A binder at this site has to cover aromatic and aliphatic side chains, accommodate a charged glutamate among them, and fit against a glycine-rich loop that offers little but backbone. The target is a Knr4/Smi1-like domain-containing protein from Alphaproteobacteria, and the binder is a nanobody, with each chain numbered sequentially. All structures and shifts in binding described here are computed rather than measured.

Target sequence: MTPEDRKSLLVDFNGNPPATPASLRLFEMTAGLALPQDYVDFLRYENGGEGFIGSAYLILWRVEELLELNRAYQVTDYAPGLLLFGSDGGGEAFAFDRRSDIAPVVLVPFVGMDLKLIRPLASTFTAFLEAMPRLSI

Starting nanobody: EVQLVESGGGLVQAGGSLGLSCSASGLTISSYSLGWYRQAPGKQREFVARIRDDGRTYYADTVKGRFTISRDNAKNTVYLQMNSLKPEDTAVYYCSSDYRGAFFYWGQGTLVTVSS

The two are predicted to dock like this:
Amino acid sequence: MTPEDRKSLLVDFNGNPPATPASLRLFEMTAGLALPQDYVDFLRYENGGEGFIGSAYLILWRVEELLELNRAYQVTDYAPGLLLFGSDGGGEAFAFDRRSDIAPVVLVPFVGMDLKLIRPLASTFTAFLEAMPRLSI
Amino acid sequence: EVQLVESGGGLVQAGGSLGLSCSASGLTISSYSLGWYRQAPGKQREFVARIRDDGRTYYADTVKGRFTISRDNAKNTVYLQMNSLKPEDTAVYYCSSDYRGAFFYWGQGTLVTVSS
């Protein structure tokens, strides 16, 4: 995704200030995992936020919030292998499915969270963002 | 127990207006974002409007300029004023609350029917 394409896609998205290299390192050290590089690039541009991408409303969490929110939802108990990173605002969570090395983006309900209820959304975080204008959610 | 209870739904003619309200109990809305979603028969639930704890608002393109979300923290209540209603606005309207895009609560919904 070029910087121009990113700006256009995010025109109605209210992003947080960029994540610092220190906060990204702290996440990876504390979690014992690496984030997908395209997601790291996005966080360095805007550390999550909320608003519209196309006609889709979404909330993307700050990197500093990821571990606490995943712990609070007990993701390792209910959907082991997922890392939640946001919400559609309608009861569904966006997650990386880290059971695969490519960590594709999936949708999973917050209530009744279970790996059997996953819906595939995109193969990468970038593809997930680019697909949002065409999704009717 | 947290409860969100919608009211104000009903039958209205196209071009008319309707005000929805949603009363919260079991939580204090001042730290929460609040929203309205709707679901028409045979369709997926769709975003309508959101108001953050800091007062910032978001609207779906389909309702922008016609609908207004507001909150009254003292009454623990969120409102959706719907003007210039169209038959396409017919749906069950759901109130929601969340903390930072997490920990969602939902109301039971209120039916709005817009006749031509």
């Amino acid at each position: 995704m070029t910087p121009e394409d990113r700006k256009s896609l995010l025109v109605d998205f209210n992003g947080n200030p960029p994540a610092t290299p220190a906060s990204l390192r702290l996440f990876e050290m504390t979690a014992g995992l690496a984030l997908p590089q395209d997601y790291v690039d996005f966080l360095r541009y805007e550390n999550g936020g909320e608003g519209f991408i196309g006609s889709a409303y979404l909330i993307l969490w700050r990197v500093e919030e990821l571990l606490e929110l995943n712990r609070a939802y007990q993701v390792t108990d209910y959907a082991p292998g997922l890392l939640l990173f946001g919400s559609d605002g309608g009861g569904e969570a966006f997650a990386f499915d880290r059971r695969s090395d490519i960590a594709p983006v999936v949708l999973v309900p917050f209530v009744g969270m279970d790996l059997k209820l996953i819906r595939p959304l995109a193969s990468t975080f970038t593809a997930f963002l680019e697909a949002m204008p065409r999704l009717s959610i | 127990e947290v409860q969100l209870v919608e009211s104000g739904g009903g039958l209205v003619q196209a071009g008319g207006s309707l005000g929805l309200s949603c009363s919260a109990s079991g939580l204090t809305i001042s730290s929460y974002s609040l929203g309205w979603y709707r679901q028409a028969p045979g369709k997926q639930r769709e975003f309508v409007a959101r108001i953050r704890d800091d007062g910032r608002t978001y609207y779906a393109d389909t309702v922008k300029g016609r609908f207004t979300i507001s909150r009254d923290n003292a009454k623990n209540t969120v409102y959706l004023q719907m003007n210039s209603l169209k038959p396409e606005d017919t749906a069950v309207y759901y109130c929601s609350s969340d903390y930072r895009g997490a920990f969602f609560y939902w109301g039971q919904g209120t039916l709005v029917t817009v006749s031509s």

Initially, the nanobody's CDR2 faces target Asn14, Glu50, Phe52 and Tyr57, while CDR3 reaches target Trp61 and a helix bearing Leu69, Ala72 and Tyr73. Framework Tyr37 and Trp106 rest on the target's glycine loop. Each variant is built on and compared with the reference, the best design so far.

It would seem that changing arginine 100 to histidine and glycine 101 to tryptophan leaves predicted affinity far lower. In the reference CDR3, Arg100 forms a salt bridge with target Glu65 and a backbone hydrogen bond to Trp61, while Gly101 grazes target Ile59, Trp61 and Ser87. The variant cannot be placed reliably, so lost charge and added bulk both remain possible causes.

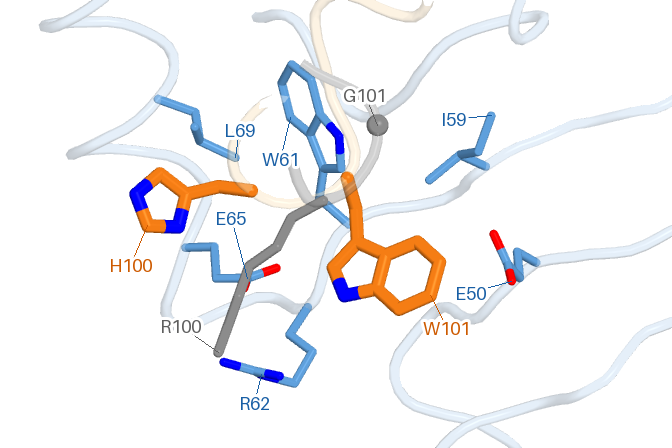
Arginine 100 to histidine and glycine 101 to tryptophan, with old side chains gray, new ones orange, and target residues including Trp61 and Glu65 blue. Only one of the repeated predictions is pictured each time, with dashes for its possible hydrogen bonds; the description keeps to bonds found in a majority of the models.

The binder is altered in CDR2 by arginine 52 to asparagine and tyrosine 59 to leucine. Its predicted grip is thereby tightened, and this variant becomes the reference. Position 52 trades a salt bridge with target Glu50 for a hydrogen bond, while position 59 only brushes target Phe52 before and after. A neutral amide may suffice because binder Arg50 already pairs with that glutamate, but neither change is tested alone.

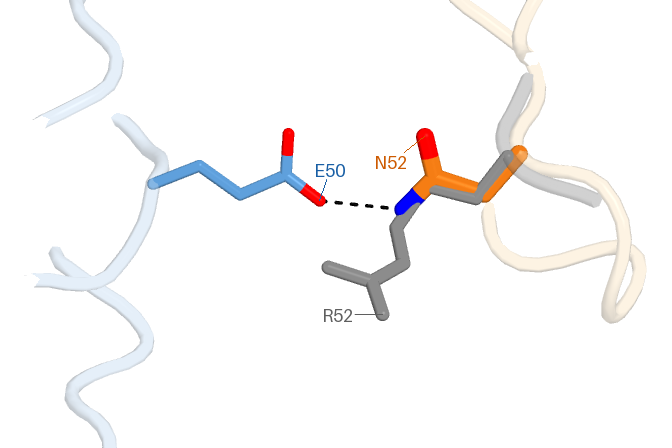
Arginine 52 to asparagine, beside target Glu50.

Changing alanine 102 to valine renders the binder much less potent in predicted binding. This CDR3 alanine lies against target Tyr73, and with valine no dependable pose emerges. The space probably cannot take a side chain that branches so close to the backbone.

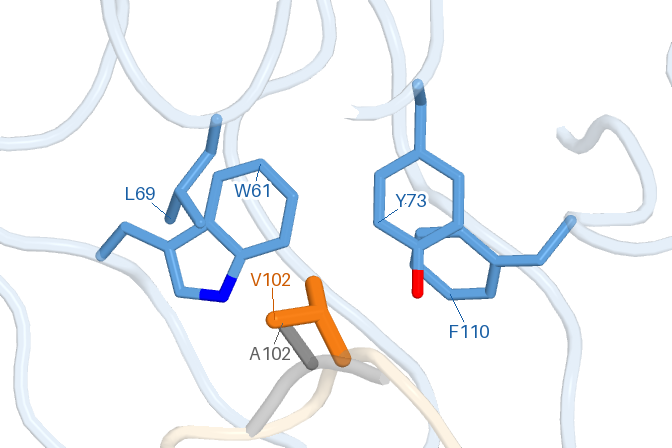
Alanine 102 to valine, with target Trp61, Leu69, Tyr73 and Phe110.

Combining arginine 50 to leucine with alanine 102 to isoleucine is expected to make binding much weaker. Binder Arg50 forms a salt bridge with target Glu50 and both hydrogen-bonds to and leans on Tyr57. The variant's placement is uncertain, but leucine cannot supply those polar bonds, and isoleucine repeats valine's branching, so either could be responsible.

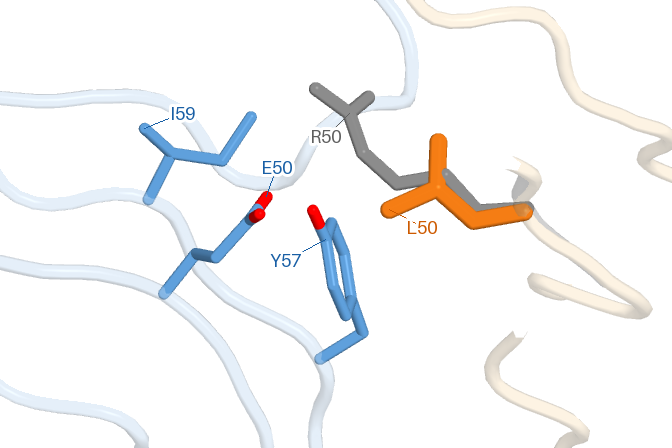
Arginine 50 to leucine, overlaid on the reference pose, with target Glu50, Tyr57 and Ile59.

Predicted binding after changing glycine 101 to lysine is much stronger, and the change is carried forward. The backbone hydrogen bond to target Trp61 persists, while the new side chain lies along target Ile59 and Glu50 and forms a salt bridge with the latter. Lysine plausibly suits the spot by offering hydrocarbon to the isoleucine and a positive tip to the acid. Binder Phe104 also gains contact with target Ile59, and Arg100 leaves both its salt bridge with target Glu65 and the like charge of Arg62.

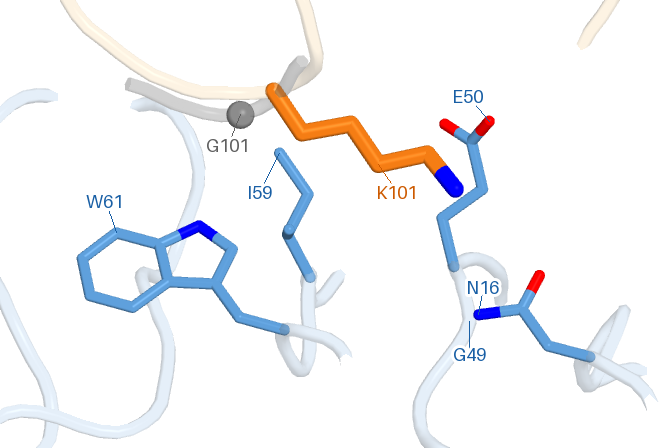
Glycine 101 to lysine, with target Glu50, Ile59 and Trp61.

Compared with this reference, the binder with phenylalanine 103 changed to tyrosine shows a large loss of predicted affinity. Phe103 in CDR3 covers target Leu69, Ala72 and Tyr73 and makes a backbone hydrogen bond to Tyr73, whereas tyrosine merely skims that residue. The pose shifts, adding framework hydrogen bonds to the glycine loop but breaking the bonds from binder Tyr58 and Lys101 to target Glu50. In this sequence context, the hydroxyl seems hard to accommodate.

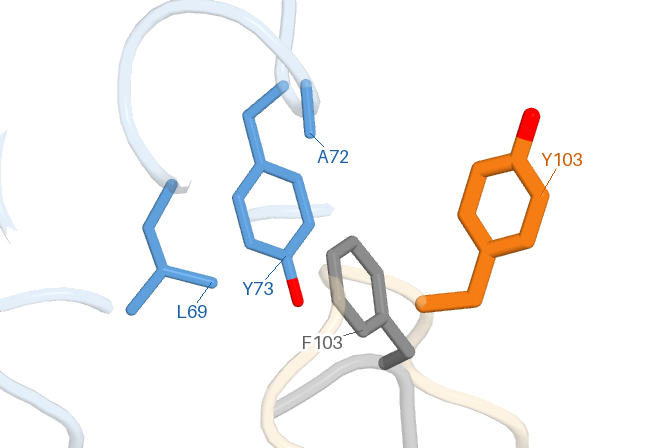
Phenylalanine 103 to tyrosine, with target Leu69, Ala72 and Tyr73.

Changing phenylalanine 103 to leucine and phenylalanine 104 to tryptophan appears to leave computed affinity far lower. Leu103 keeps the backbone hydrogen bond to target Tyr73 but gives up the packing against the helix. Trp104 meets target Ile59 and Gly89 just as phenylalanine does. The missing ring at 103 is the more visible explanation, though the tryptophan may contribute.

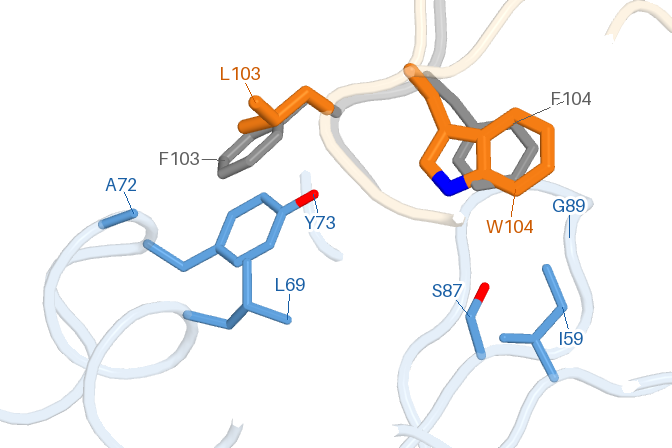
Phenylalanine 103 to leucine and phenylalanine 104 to tryptophan, with target Ile59, Leu69, Tyr73 and Gly89.

The binder is altered by asparagine 52 to phenylalanine and leucine 59 to isoleucine, and its modelled grip loosens sharply. No convincing pose is found. Phenylalanine cannot replace the hydrogen bond from Asn52 to target Glu50, which probably matters more than reshaping Leu59, a residue with only glancing target contact.

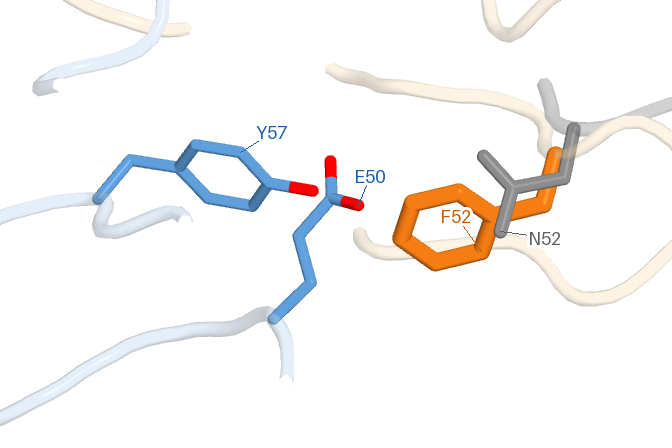
Asparagine 52 to phenylalanine, with target Glu50 and Tyr57.

Changing tyrosine 58 to glycine and alanine 102 to serine is predicted to render the nanobody a far less potent binder. Tyr58 in CDR2 hydrogen-bonds to target Asn14 and Glu50 and spreads its ring over Glu50, Gly51 and Phe52, whereas Ala102 makes only light contact in this reference. Deleting the ring and hydroxyl is the likelier cause, but the paired changes give no reliable structure to inspect.

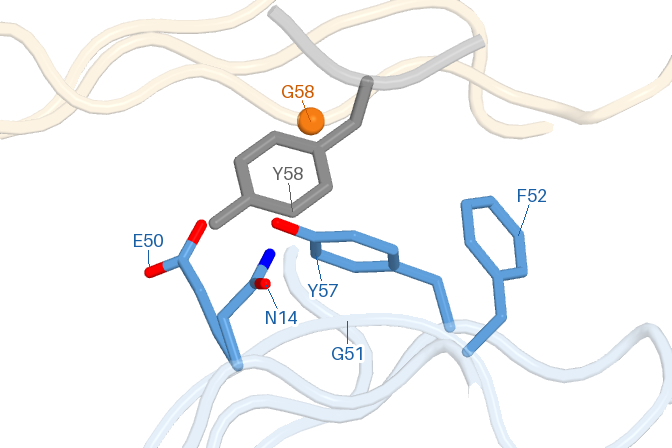
Tyrosine 58 to glycine, with target Asn14, Glu50, Gly51 and Phe52.

Introducing arginine 50 to lysine together with asparagine 52 to phenylalanine is expected to weaken binding greatly. Both original residues bond to target Glu50, and the variant has no well-defined position on the target. Keeping a positive charge at 50 apparently does not preserve this polar cluster when a hydrophobic ring arrives nearby.

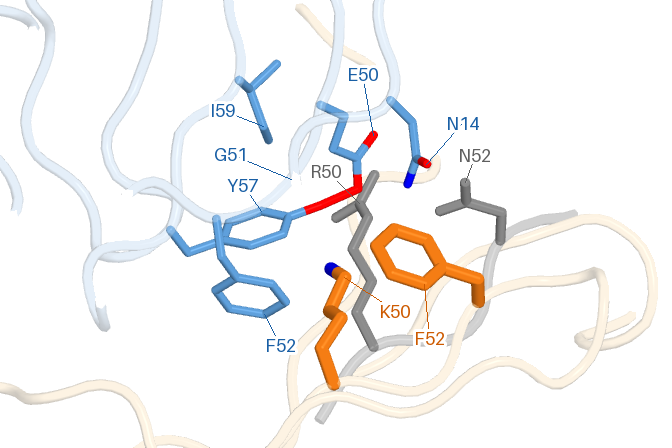
Arginine 50 to lysine and asparagine 52 to phenylalanine, with target Asn14, Glu50 and Tyr57.

Computed binding after changing arginine 56 to isoleucine and alanine 102 to methionine is much weaker. Position 56 in CDR2 loses its faint touch on target Asn14. Met102 settles against target Leu69, where alanine only grazes Trp61, Leu69 and Tyr73. These contacts do not explain so large a loss.

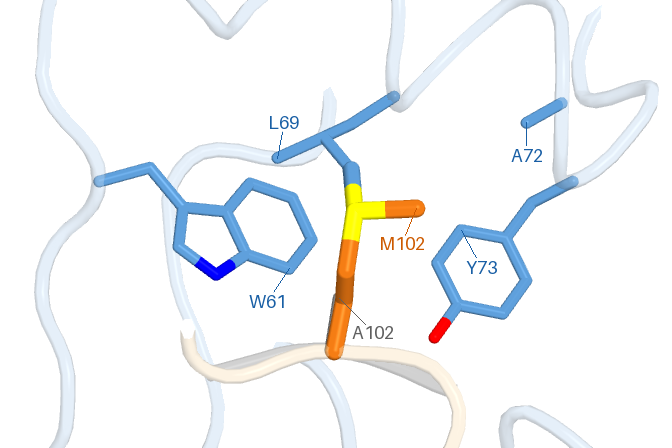
Alanine 102 to methionine, with target Trp61, Leu69, Ala72 and Tyr73.

Against the reference, the binder carrying only arginine 50 to lysine shows a large drop in predicted affinity. Lysine retains the salt bridge with target Glu50 and the contacts with Tyr57. However, binder Tyr58 loses its hydrogen bond to that glutamate, and Lys101 loses its packing and salt bridge there. Arginine's longer reach and flat guanidinium may hold the glutamate where other binder residues can share it.

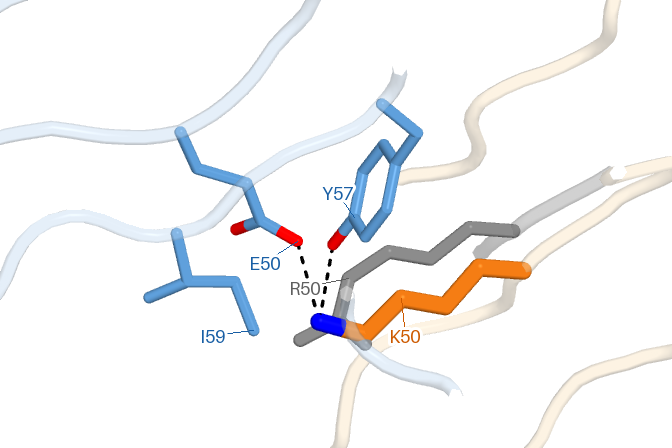
Arginine 50 to lysine, with target Glu50, Tyr57 and Ile59.

It would seem that changing arginine 50 to serine and phenylalanine 103 to valine leaves modelled affinity far lower. Ser50 still hydrogen-bonds to target Tyr57 but offers no salt bridge, and Val103 scarcely reaches target Tyr73. The nanobody moves, picking up contacts elsewhere while its Asn52 and Lys101 disengage from target Glu50. Shrinking residues in both CDR2 and CDR3 probably removes support from separate patches at once.

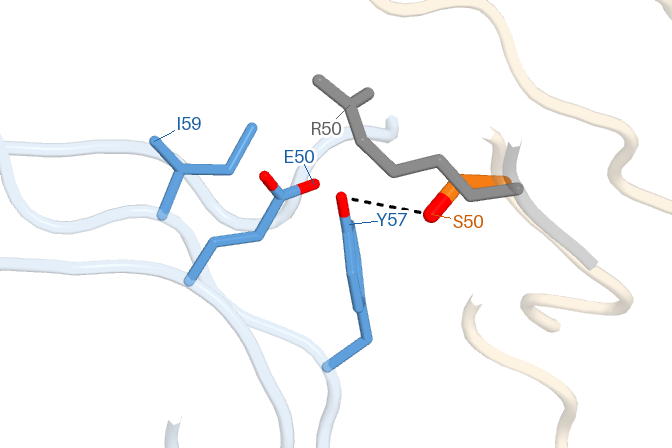
Arginine 50 to serine, with target Glu50, Tyr57 and Ile59.

The binder is altered by tyrosine 58 to arginine and phenylalanine 103 to isoleucine. Its predicted hold is thereby greatly loosened. The reference sets these rings against the target's Glu50 to Phe52 strand and its helix, respectively. Without them no trustworthy pose appears, which suggests that aromatic packing matters in at least one place.

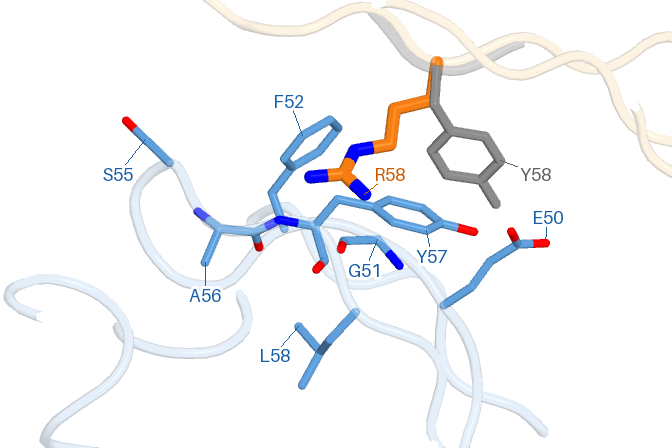
Tyrosine 58 to arginine, overlaid on the reference pose, with target Glu50, Phe52 and Tyr57.

Changing arginine 56 to phenylalanine and phenylalanine 103 to tyrosine renders the binder more potent in predicted binding, and both changes enter the reference. Here Tyr103 keeps the packing against target Leu69 and Ala72 and the backbone hydrogen bond to Tyr73. Framework Tyr37 and Arg45 gain hydrogen bonds to the backbone of target Asp88 and Gly90, respectively, although binder Lys101 loses its salt bridge. Since the same tyrosine fares badly alone, the change at 56 evidently makes the difference. Its contacts do not show how, as either side chain only brushes target Asn14.

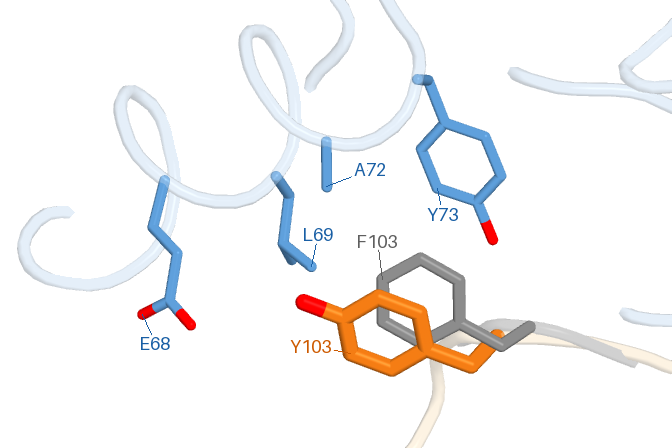
Phenylalanine 103 to tyrosine, with target Glu68, Leu69, Ala72 and Tyr73.

Adding the changes asparagine 52 to arginine and phenylalanine 104 to leucine is expected to make binding much weaker. Arg52 recovers its salt bridge with target Glu50, but binder Tyr58 loses its hydrogen bond there. Phe104 spans target Ile59, Ser87, Gly89 and Phe110, whereas leucine reaches only Phe110, and binder Ala102 and Tyr103 also lose packing. Competition for the glutamate and an underfilled pocket could each contribute.

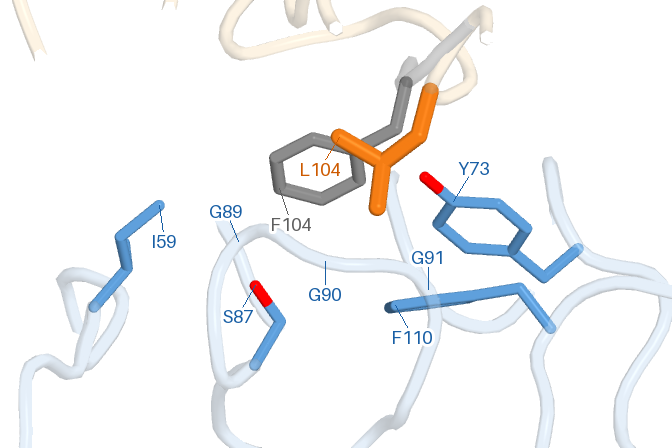
Phenylalanine 104 to leucine, with target Ile59, Ser87, Gly89 and Phe110.

The best design overall carries arginine 52 to asparagine, arginine 56 to phenylalanine, tyrosine 59 to leucine, glycine 101 to lysine and phenylalanine 103 to tyrosine. It is predicted to bind far better than the start, with a confidently modelled interface.

Final nanobody: EVQLVESGGGLVQAGGSLGLSCSASGLTISSYSLGWYRQAPGKQREFVARINDDGFTYLADTVKGRFTISRDNAKNTVYLQMNSLKPEDTAVYYCSSDYRKAYFYWGQGTLVTVSS

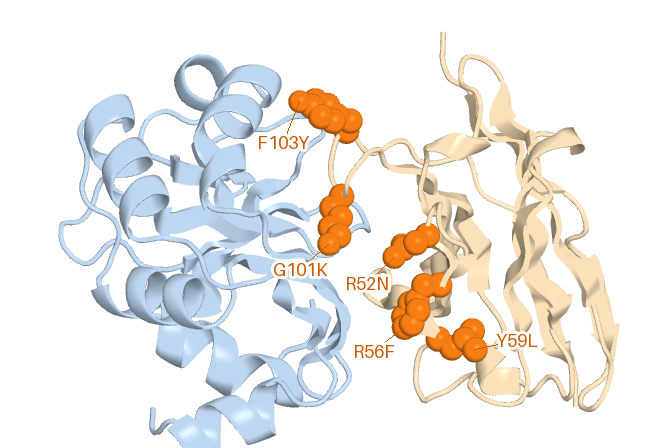
The final complex, with the target pale blue, the binder pale orange and side chains that differ from the start as orange spheres.

The predictions favor a binder that surrounds target Glu50 with arginine at 50, tyrosine at 58, lysine at 101 and probably a small polar residue such as asparagine at 52. Lys101 is the only change that improves on its reference unaccompanied. In CDR3 they favor alanine at 102, an aromatic ring at 103 against the target helix, and phenylalanine at 104 against target Ile59 and Phe110, with Tyr103 preferred only alongside Phe56. The framework completes the interface, with Tyr37, Arg45 and Trp106 bonding to the glycine loop's backbone and Phe47 resting on target Phe52 and Tyr57.

The predictions most directly disfavor lysine at binder position 50 and valine at 102. With less certainty, because the changes come in pairs, they also argue against tryptophan at 101, phenylalanine at 52, uncharged residues at 50, larger side chains at 102, and removing the rings at 58, 103 or 104.